# Antibody mutations at an acidic and aromatic protein surface

The surface covered by the antibody was formed by helices and neighbouring loops, where acidic side chains lay among aromatic ones. It belonged to a bacterial dinitrogenase iron-molybdenum cofactor biosynthesis domain-containing protein. No design was made or tested; all structures and binding effects were computed.

Target sequence: MKIVIISKAEYVAPRFDLATEVTIYSVISGRTKGEPRTVLLPGPSGDDLCGLILKEDANMIVCGGIEEEHYQYLVWKKIKVVDRVIGKTADVLSLALAGNLQAGAIVRGEVDGGSEK

Starting antibody Fv: VH: EVQLVESGGDLVKPGGSLKLSCAASGFTVSEYRMSWVRQTPDKRLEWVATIYQRIPDIYYPDTVKGRFTISRDNAKNTLYLQMSSLKSEDTAMYYCTRATLNFGPRPPQYDYWGQGTSVTVSS VL: NIMMTQSPSSLAVSAGEKVTMNCKSSQSLYASYLGKNRLAWYQQKPGQSPKLLIYWASNRASGVPDRFTGSGSGTDFTLTISSVQTEDLAVYYCHQRSSSSQETFGGGTKLEIK

A model of the two together, with the target as the first chain:
């Protein structure tokens, strides 16, 4: 199983069509296998990002805002799309692995996040 | 039989407001991508608004963004265009149109158009 | 924004003649992950609303006669009418939708029958 997070550094990218980075996680038995792979696009393109997601055989993507045509295309290709997500990729991934990530989630870090820098 | 009937076009002054309606029959508006396209007096066609099946997926060109609002009433099977802060450049025949059936990657194709309703913005 | 330029702006031909009209976009309309160009052609007869002729640059819409052929790719597109009929008197528009928020029509080509 592969989960692709549309990312900008440590965070889920706010806009699917403006993203130039994805982080790809291989998942077996609810746990990541190996290190995540980061792929960079030469420039922002929702069309090219859809192509990359298909080429990587993604089962699920996590993103921020996504245009309806790209959303409907990925769902039509039987890829689960969890959109409108805000948060750090690590925290978002943890929720996804637990089956607890839903569209529109605003994912906060640890309960003591204010003590971190 | 698929039919789209626009109404509500009128003569208004600059800065005014107007609400256009599009009554649909022969299909369910919530199952389709619905749009407004206008034709200016020089016969140019210009896209002005689209509403997708999954709300809030609504799109406008920059020329009307913040001034026009597309909406639909599923119970009445009717599409609307609320226009405000009208300018002389908004003078046009306004068409309600439907995109083709089904989910999936579809081209931008408007397979049914209404007859249009005329909007004139003039002092 | 993607600009769409049609040429010629008008032409007149005799019935039975072949007509070619062109549409150019300022950016490629080819979507590689689909293998399709996001380009359509519409026909608007006098006093009528526009009618879809061609989608994905080359696919005829339902009920469109075989004499209408769309071709081209990327930025350069052509509509050809192989043997013009008197009922083909219309303005022809190309249309692109590169994204959910980017749709542009060309300025139109007016076809008249001598």
């Amino acid at each position: 199983m592969k989960i692709v997070i549309i990312s900008k550094a440590e965070y889920v990218a706010p806009r699917f069509d403006l993203a130039t980075e994805v982080t790809i996680y291989s998942v077996i038995s609810g746990r990541t296998k190996g290190e995540p792979r980061t792929v960079l696009l030469p420039g922002p393109s929702g069309d090219d990002l859809c192509g990359l997601i298909l080429k990587e055989d993604a089962n699920m993507i996590v993103c921020g805002g996504i245009e309806e045509e790209h959303y409907q295309y990925l769902v039509w290709k039987k890829i689960k799309v969890v959109d409108r997500v805000i948060g750090k990729t690590a925290d978002v991934l943890s929720l996804a692995l637990a089956g607890n990530l839903q569209a529109g989630a605003i994912v906060r870090g640890e309960v003591d996040g204010g003590s971190e820098k | 039989e698929v039919q789209l009937v626009e109404s509500g076009g009128d003569l208004v002054k600059p800065g005014g407001s107007l609400k256009l309606s599009c009554a649909a029959s022969g299909f369910t508006v919530s199952e389709y991508r619905m749009s407004w396209v206008r034709q200016t007096p020089d016969k140019r066609l210009e896209w002005v608004a689209t509403i997708y099946q999954r709300i809030p997926d609504i799109y406008y060109p920059d020329t009307v963004k913040g001034r026009f609002t597309i909406s639909r009433d599923n119970a009445k099977n009717t599409l609307y265009l609320q226009m405000s802060s009208l300018k002389s450049e908004d003078t046009a025949m306004y068409y309600c149109t439907r995109a083709t059936l089904n989910f999936g990657p579809r081209p931008p194709q408007y397979d049914y158009w209404g007859q249009g309703t005329s909007v004139t913005v003039s002092s | 924004n993607i600009m769409m330029t049609q040429s010629p702006s008008s032409l007149a031909v005799s019935a039975g003649e072949k007509v070619t009209m062109n549409c150019k976009s300022s950016q490629s309309l080819y979507a590689s992950y689909l293998g399709k160009n996001r380009l359509a052609w519409y026909q608007q007869k006098p006093g009528q609303s526009p009618k879809l002729l061609i989608y994905w640059a080359s696919n005829r819409a339902s009920g469109v006669p075989d004499r209408f052929t769309g071709s081209g790719s990327g930025t350069d597109f052509t509509l050809t009418i192989s043997s013009v009929q008197t009922e083909d008197l219309a303005v022809y528009y190309c249309h692109q939708r590169s994204s959910s928020s980017q749709e542009t029509f060309g300025g139109g080509t007016k076809l008249e029958i001598k």

Numbering runs sequentially along each chain, not by an antibody scheme. Antibody residues are marked VH or VL, and unmarked residues belong to the target. Each design was built on, and compared with, the best design so far.

## 1. VH Gly104 to Ala

VH Gly104, in CDR-H3, grazed Trp76. My reading of the prediction is that Ala left binding unchanged, and it was not kept. The added methyl group gained no real packing. VH Arg33 lost its salt bridge to Glu69, apparently at little cost.

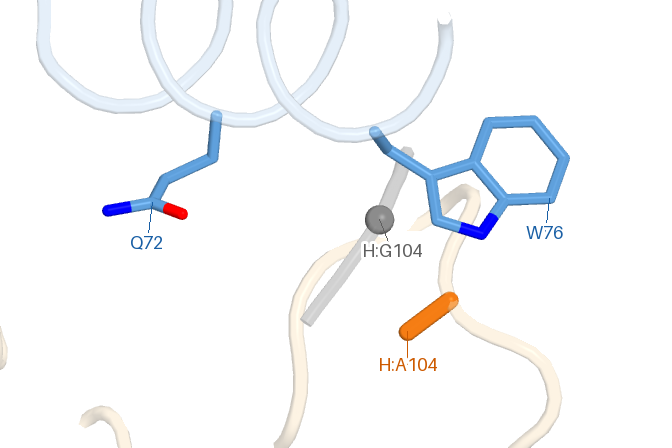
VH Gly104 to Ala near Gln72 and Trp76, with the old residue gray, the new one orange and the target's residues blue. Throughout, dashed lines are the polar contacts of just the one model drawn; the text counts only contacts that most of the models share.

## 2. VL Tyr33 to Ser

VL Tyr33, in CDR-L1, packed against Asp47, Cys50 and Tyr73. In the model, Ser appeared to compromise binding severely and was discarded. No reliable binding arrangement emerged. Serine keeps a hydroxyl but has neither the ring's reach nor its surface, which the site probably needed.

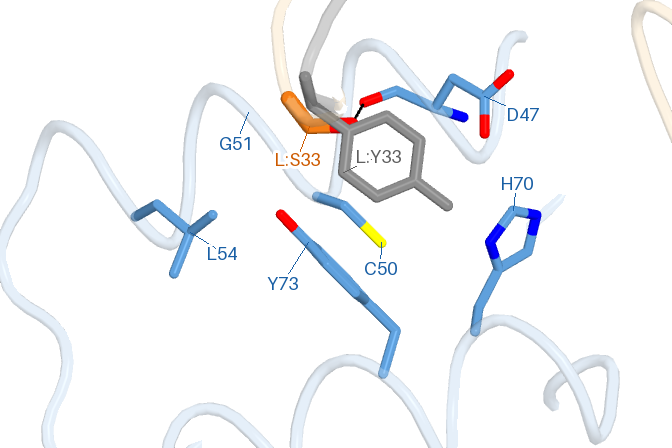
VL Tyr33 to Ser beside Asp47, Cys50, His70 and Tyr73.

## 3. VH Arg54 to Ile, Asp57 to Asn and Gly104 to Lys

In CDR-H2, VH Arg54 formed salt bridges with Glu68 and Asp83 and packed on Tyr71, close to the like charge of Arg84. VH Asp57 lay against the similarly charged Glu68, and VH Gly104 brushed Trp76. Together, the mutations weakened predicted binding and were dropped. The complex could not be modelled with confidence. Losing two salt bridges was a plausible cause, but no mutation was isolated.

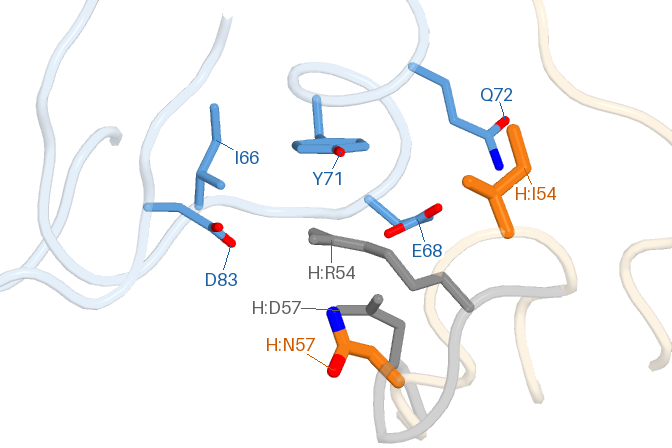
VH Arg54 to Ile and Asp57 to Asn near Glu68, Tyr71 and Asp83, with the variant laid onto the earlier design's pose.

## 4. VL Leu34 to Glu

VL Leu34, in CDR-L1, rested on Tyr73. With Glu, computed engagement was comparable to that of the best design so far, which stood. Glu scarcely reached Tyr73, while VH Asp57 gained a hydrogen bond to the Glu68 backbone. The leucine's packing was perhaps minor, or its loss was offset.

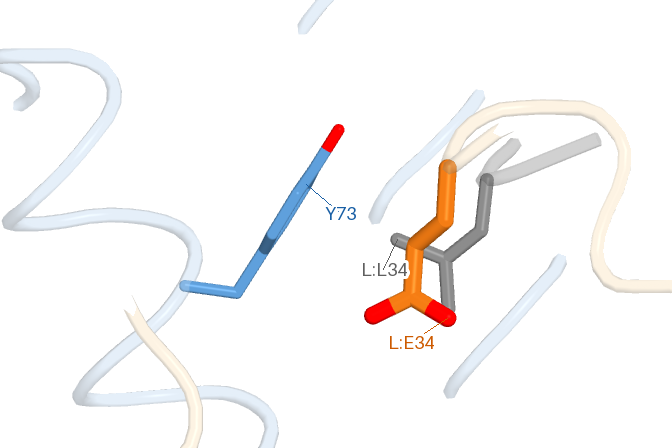
VL Leu34 to Glu beside Tyr73.

## 5. VL Leu34 to Arg

The same leucine on Tyr73 was next replaced by Arg. The prediction suggested no change in affinity, so Leu stayed. Arg also packed on Tyr73. VL Arg38 replaced VH Arg33 in bridging to Glu69, and VH Asn102 replaced VH Phe103 against Gln72. The position seemed to tolerate either charge.

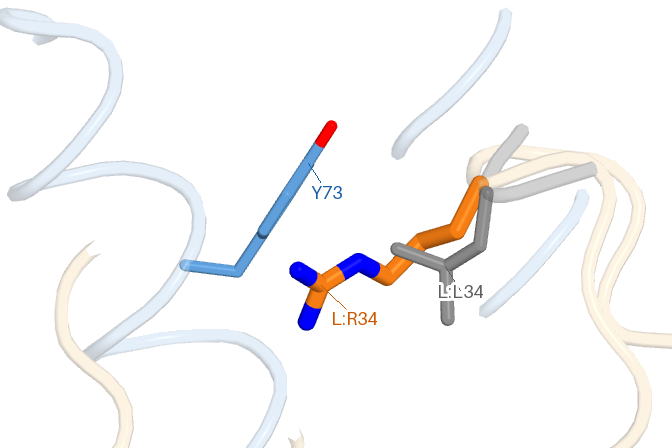
VL Leu34 to Arg beside Tyr73.

## 6. VL Arg38 to Gln

VL Arg38, in CDR-L1, formed a salt bridge with Asp47. I take the prediction to mean that Gln left binding much as it was, and Arg was retained. Gln made no lasting contact, so this single bridge probably contributed little here.

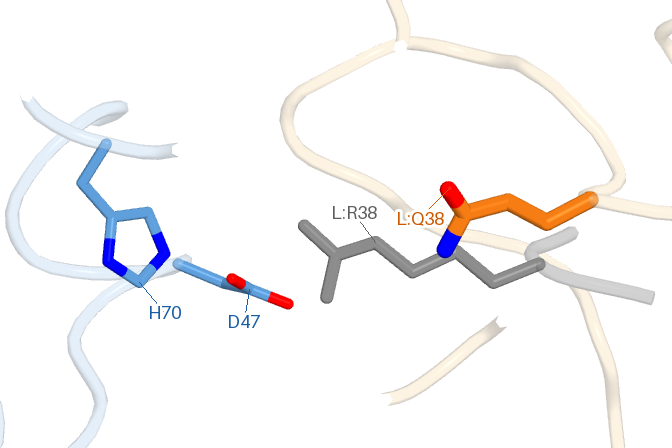
VL Arg38 to Gln near Asp47 and His70.

## 7. VH Gly104 to Thr, VL Leu34 to Tyr and VL Ser99 to Thr

VH Gly104 skimmed Trp76, VL Leu34 packed on Tyr73, and VL Ser99, in CDR-L3, lightly touched Glu67. As modelled, the combination appeared to impair binding greatly and was set aside. It yielded no dependable pose. All three replacements added bulk and may have crowded the interface, but their effects could not be separated.

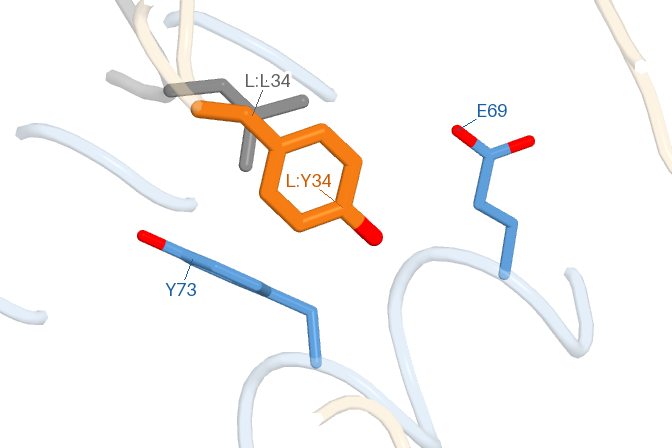
VL Leu34 to Tyr near Glu69 and Tyr73.

## 8. VH Tyr52 to Asp

VH Tyr52, in CDR-H2, packed on Glu68 and Glu69 and hydrogen-bonded to the latter. Asp strengthened predicted binding, giving a new best design so far. It packed on Glu68 despite their like charges, so its own contacts did not explain the gain. Glu69 lost its bridge to VH Arg33 but gained one to VL Arg38, plus a hydrogen bond from VL Tyr33. Removing the ring may have let Glu69 settle against VL.

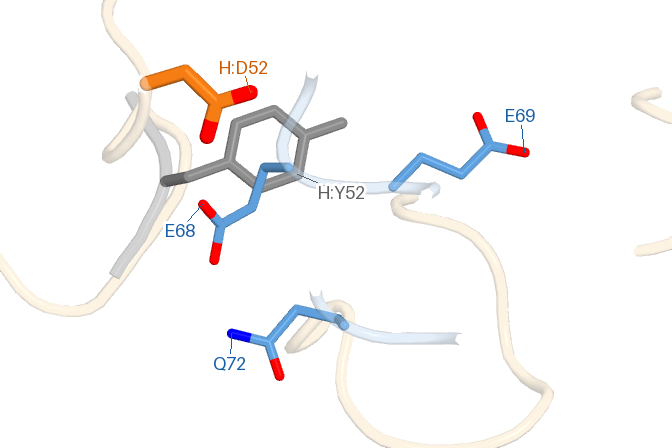
VH Tyr52 to Asp beside Glu68, Glu69 and Gln72.

## 9. VH Arg54 to Thr

VH Arg54 still bridged Glu68 and Asp83 and lay on Tyr71. With Thr, computed engagement fell sharply, and Arg was kept. No trustworthy pose was found. A short, neutral side chain presumably could not span the two carboxylates or balance their charge.

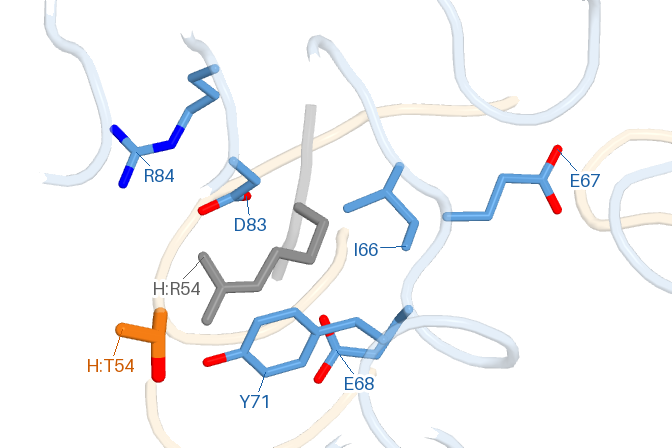
VH Arg54 to Thr near Glu68, Tyr71, Asp83 and Arg84, with the variant laid onto the earlier design's pose.

## 10. VH Asp57 to Asn

By now, VH Asp57 had no steady contact with the target. The prediction pointed to an affinity gain with Asn, which was carried forward. Asn only grazed Ile66, so the likelier benefit was the removal of negative charge near an acidic surface. This result also made Asn an unlikely culprit in design 3.

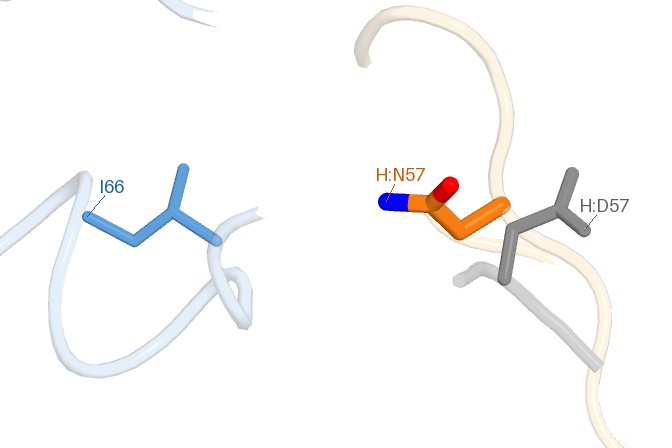
VH Asp57 to Asn near Ile66.

## 11. VH Arg54 to Tyr

VH Arg54, still paired with Glu68 and Asp83 beside Tyr71, was exchanged for an aromatic residue. I read the prediction as far weaker binding, and Tyr was rejected. The pose again became uncertain. Since a large neutral residue fared as poorly as a small one, positive charge was probably central here.

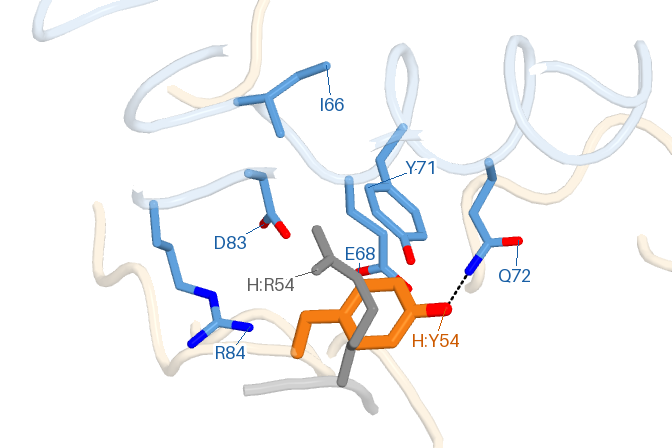
VH Arg54 to Tyr near Glu68, Tyr71, Asp83 and Arg84.

## 12. VL Arg38 to His

VL Arg38 now bridged both Asp47 and Glu69. According to the model, His appeared to weaken binding, and it was not adopted. Shorter and largely uncharged, it barely reached Asp47, and VL Tyr33 lost its hydrogen bond to Glu69. The contrast with design 6 suggested that the arginine mattered more once it served two acids, although the replacements also differed.

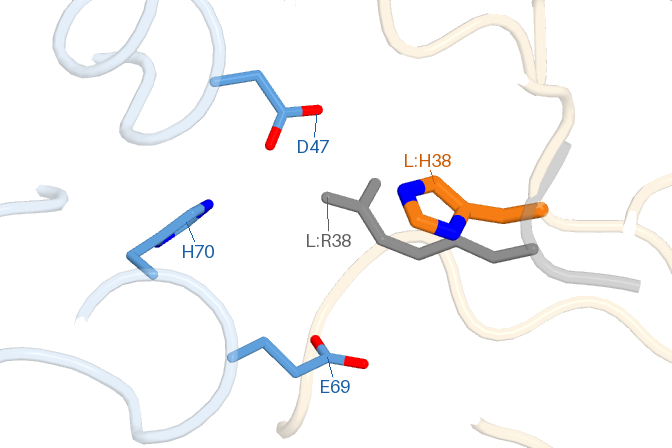
VL Arg38 to His near Asp47, Glu69 and His70.

## 13. VH Gln53 to Ser, VH Thr100 to Ile and VL Glu103 to Leu

VH Gln53, in CDR-H2, brushed Glu68 and Gln72, while VH Thr100 in CDR-H3 and VL Glu103 in CDR-L3 made no regular contact. The set reduced predicted binding and was abandoned. Ser grazed only Glu68, and neither hydrophobic replacement engaged the target. VL Tyr33 gained a backbone hydrogen bond with Tyr73, but VL Ser100 lost one with Glu67, and VH Ile55 no longer packed on Arg84. The loops may have shifted, though no single mutation could be blamed.

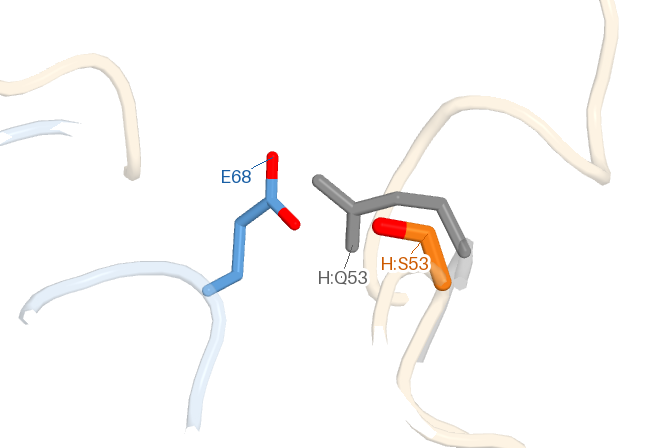
VH Gln53 to Ser near Glu68, with the old binder laid onto the new pose.

## 14. VL Tyr30 to Phe

VL Tyr30, in CDR-L1, made marginal contact with Asp47. Computed engagement with Phe matched that of the best design so far, so Tyr remained. The contact stayed marginal, suggesting that the hydroxyl was dispensable.

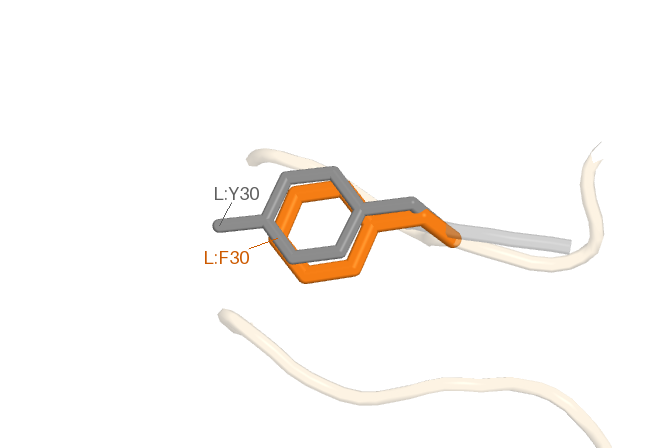
VL Tyr30 to Phe, with no target residue close enough to be drawn.

## 15. VH Pro56 to Ile, VL Arg97 to Trp and VL Ser100 to Gly

VH Pro56, in CDR-H2, had no steady contact. In CDR-L3, VL Arg97 no longer held its original salt bridge to Glu69, and VL Ser100 hydrogen-bonded to Glu67. The prediction indicated higher affinity, and all three mutations were carried forward. VH Ile56 took over from VH Ile55 in packing on Arg84, and VH Asn57 gained a hydrogen bond to the Ile66 backbone. VL Trp97 and VL Gly100 only skimmed Glu69 and Glu67, respectively. A better-seated CDR-H2 may have outweighed the lost hydrogen bonds, but the credit belonged to the set.

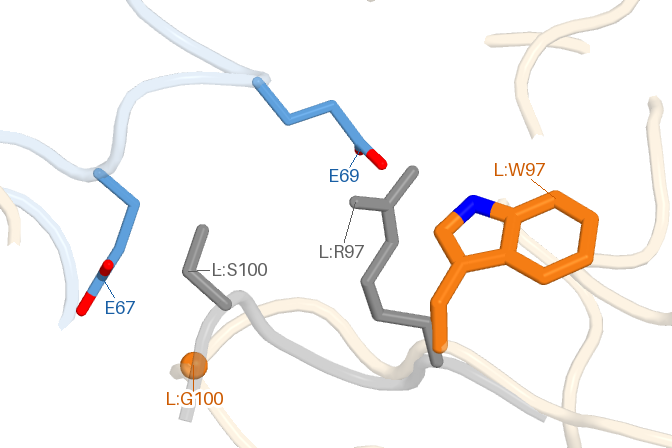
VL Ser100 to Gly and Arg97 to Trp near Glu67 and Glu69, with the old binder laid onto the new pose.

## 16. VH Leu101 to Ile

VH Leu101, in CDR-H3, packed on Glu68, Glu69 and Gln72. My interpretation is that Ile left predicted binding unchanged, and Leu was kept. Ile covered the same residues, and VH Arg54 added packing on Glu68. Either aliphatic shape seemed to fit.

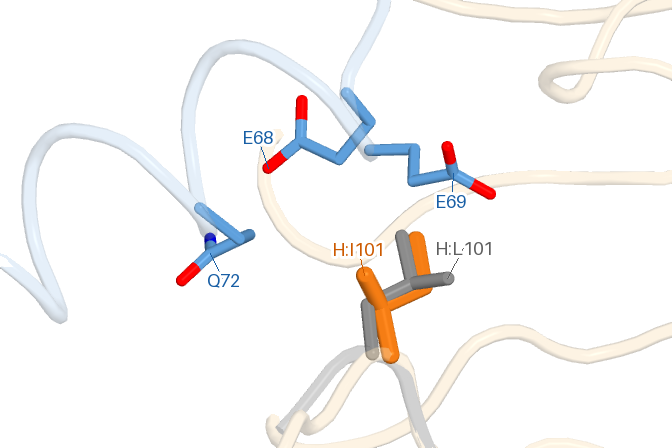
VH Leu101 to Ile against Glu68, Glu69 and Gln72.

## What the predictions favored

Design 15 was the best overall. It carried VH Tyr52 to Asp, Pro56 to Ile and Asp57 to Asn, with VL Arg97 to Trp and Ser100 to Gly. Its predicted binding was far better than the starting design's, although confidence in the interface was only moderate.

Final sequence: VH: EVQLVESGGDLVKPGGSLKLSCAASGFTVSEYRMSWVRQTPDKRLEWVATIDQRIINIYYPDTVKGRFTISRDNAKNTLYLQMSSLKSEDTAMYYCTRATLNFGPRPPQYDYWGQGTSVTVSS VL: NIMMTQSPSSLAVSAGEKVTMNCKSSQSLYASYLGKNRLAWYQQKPGQSPKLLIYWASNRASGVPDRFTGSGSGTDFTLTISSVQTEDLAVYYCHQWSSGSQETFGGGTKLEIK

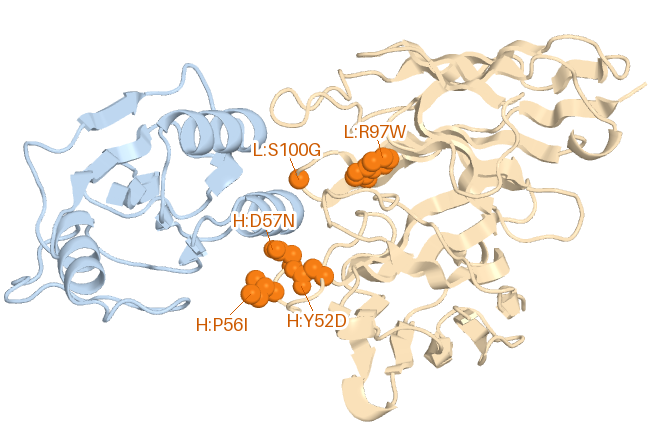
The final complex, with the target pale blue, the binder pale orange and side chains that differ from the start as orange spheres.

The predictions favored two anchors: VH Arg54, bridging Glu68 and Asp83, and the ring of VL Tyr33, packed on Asp47, Cys50, His70 and Tyr73. They also favored Arg at VL 38 when it reached both Asp47 and Glu69. Between these sites, Leu or Ile at VH 101 covered Glu68, Glu69 and Gln72, while VH Phe103, never mutated, extended the packing to Tyr73 and Trp76.

In CDR-H2, the models preferred Asp to Tyr at VH 52 and a neutral amide at VH 57, so charge had to be judged position by position. VH Ile56, VL Trp97 and VL Gly100 were supported only as a group. The changes to avoid were neutral replacements for VH Arg54, loss of the VL Tyr33 ring, His at VL 38 and, less certainly, added bulk at several edge positions at once.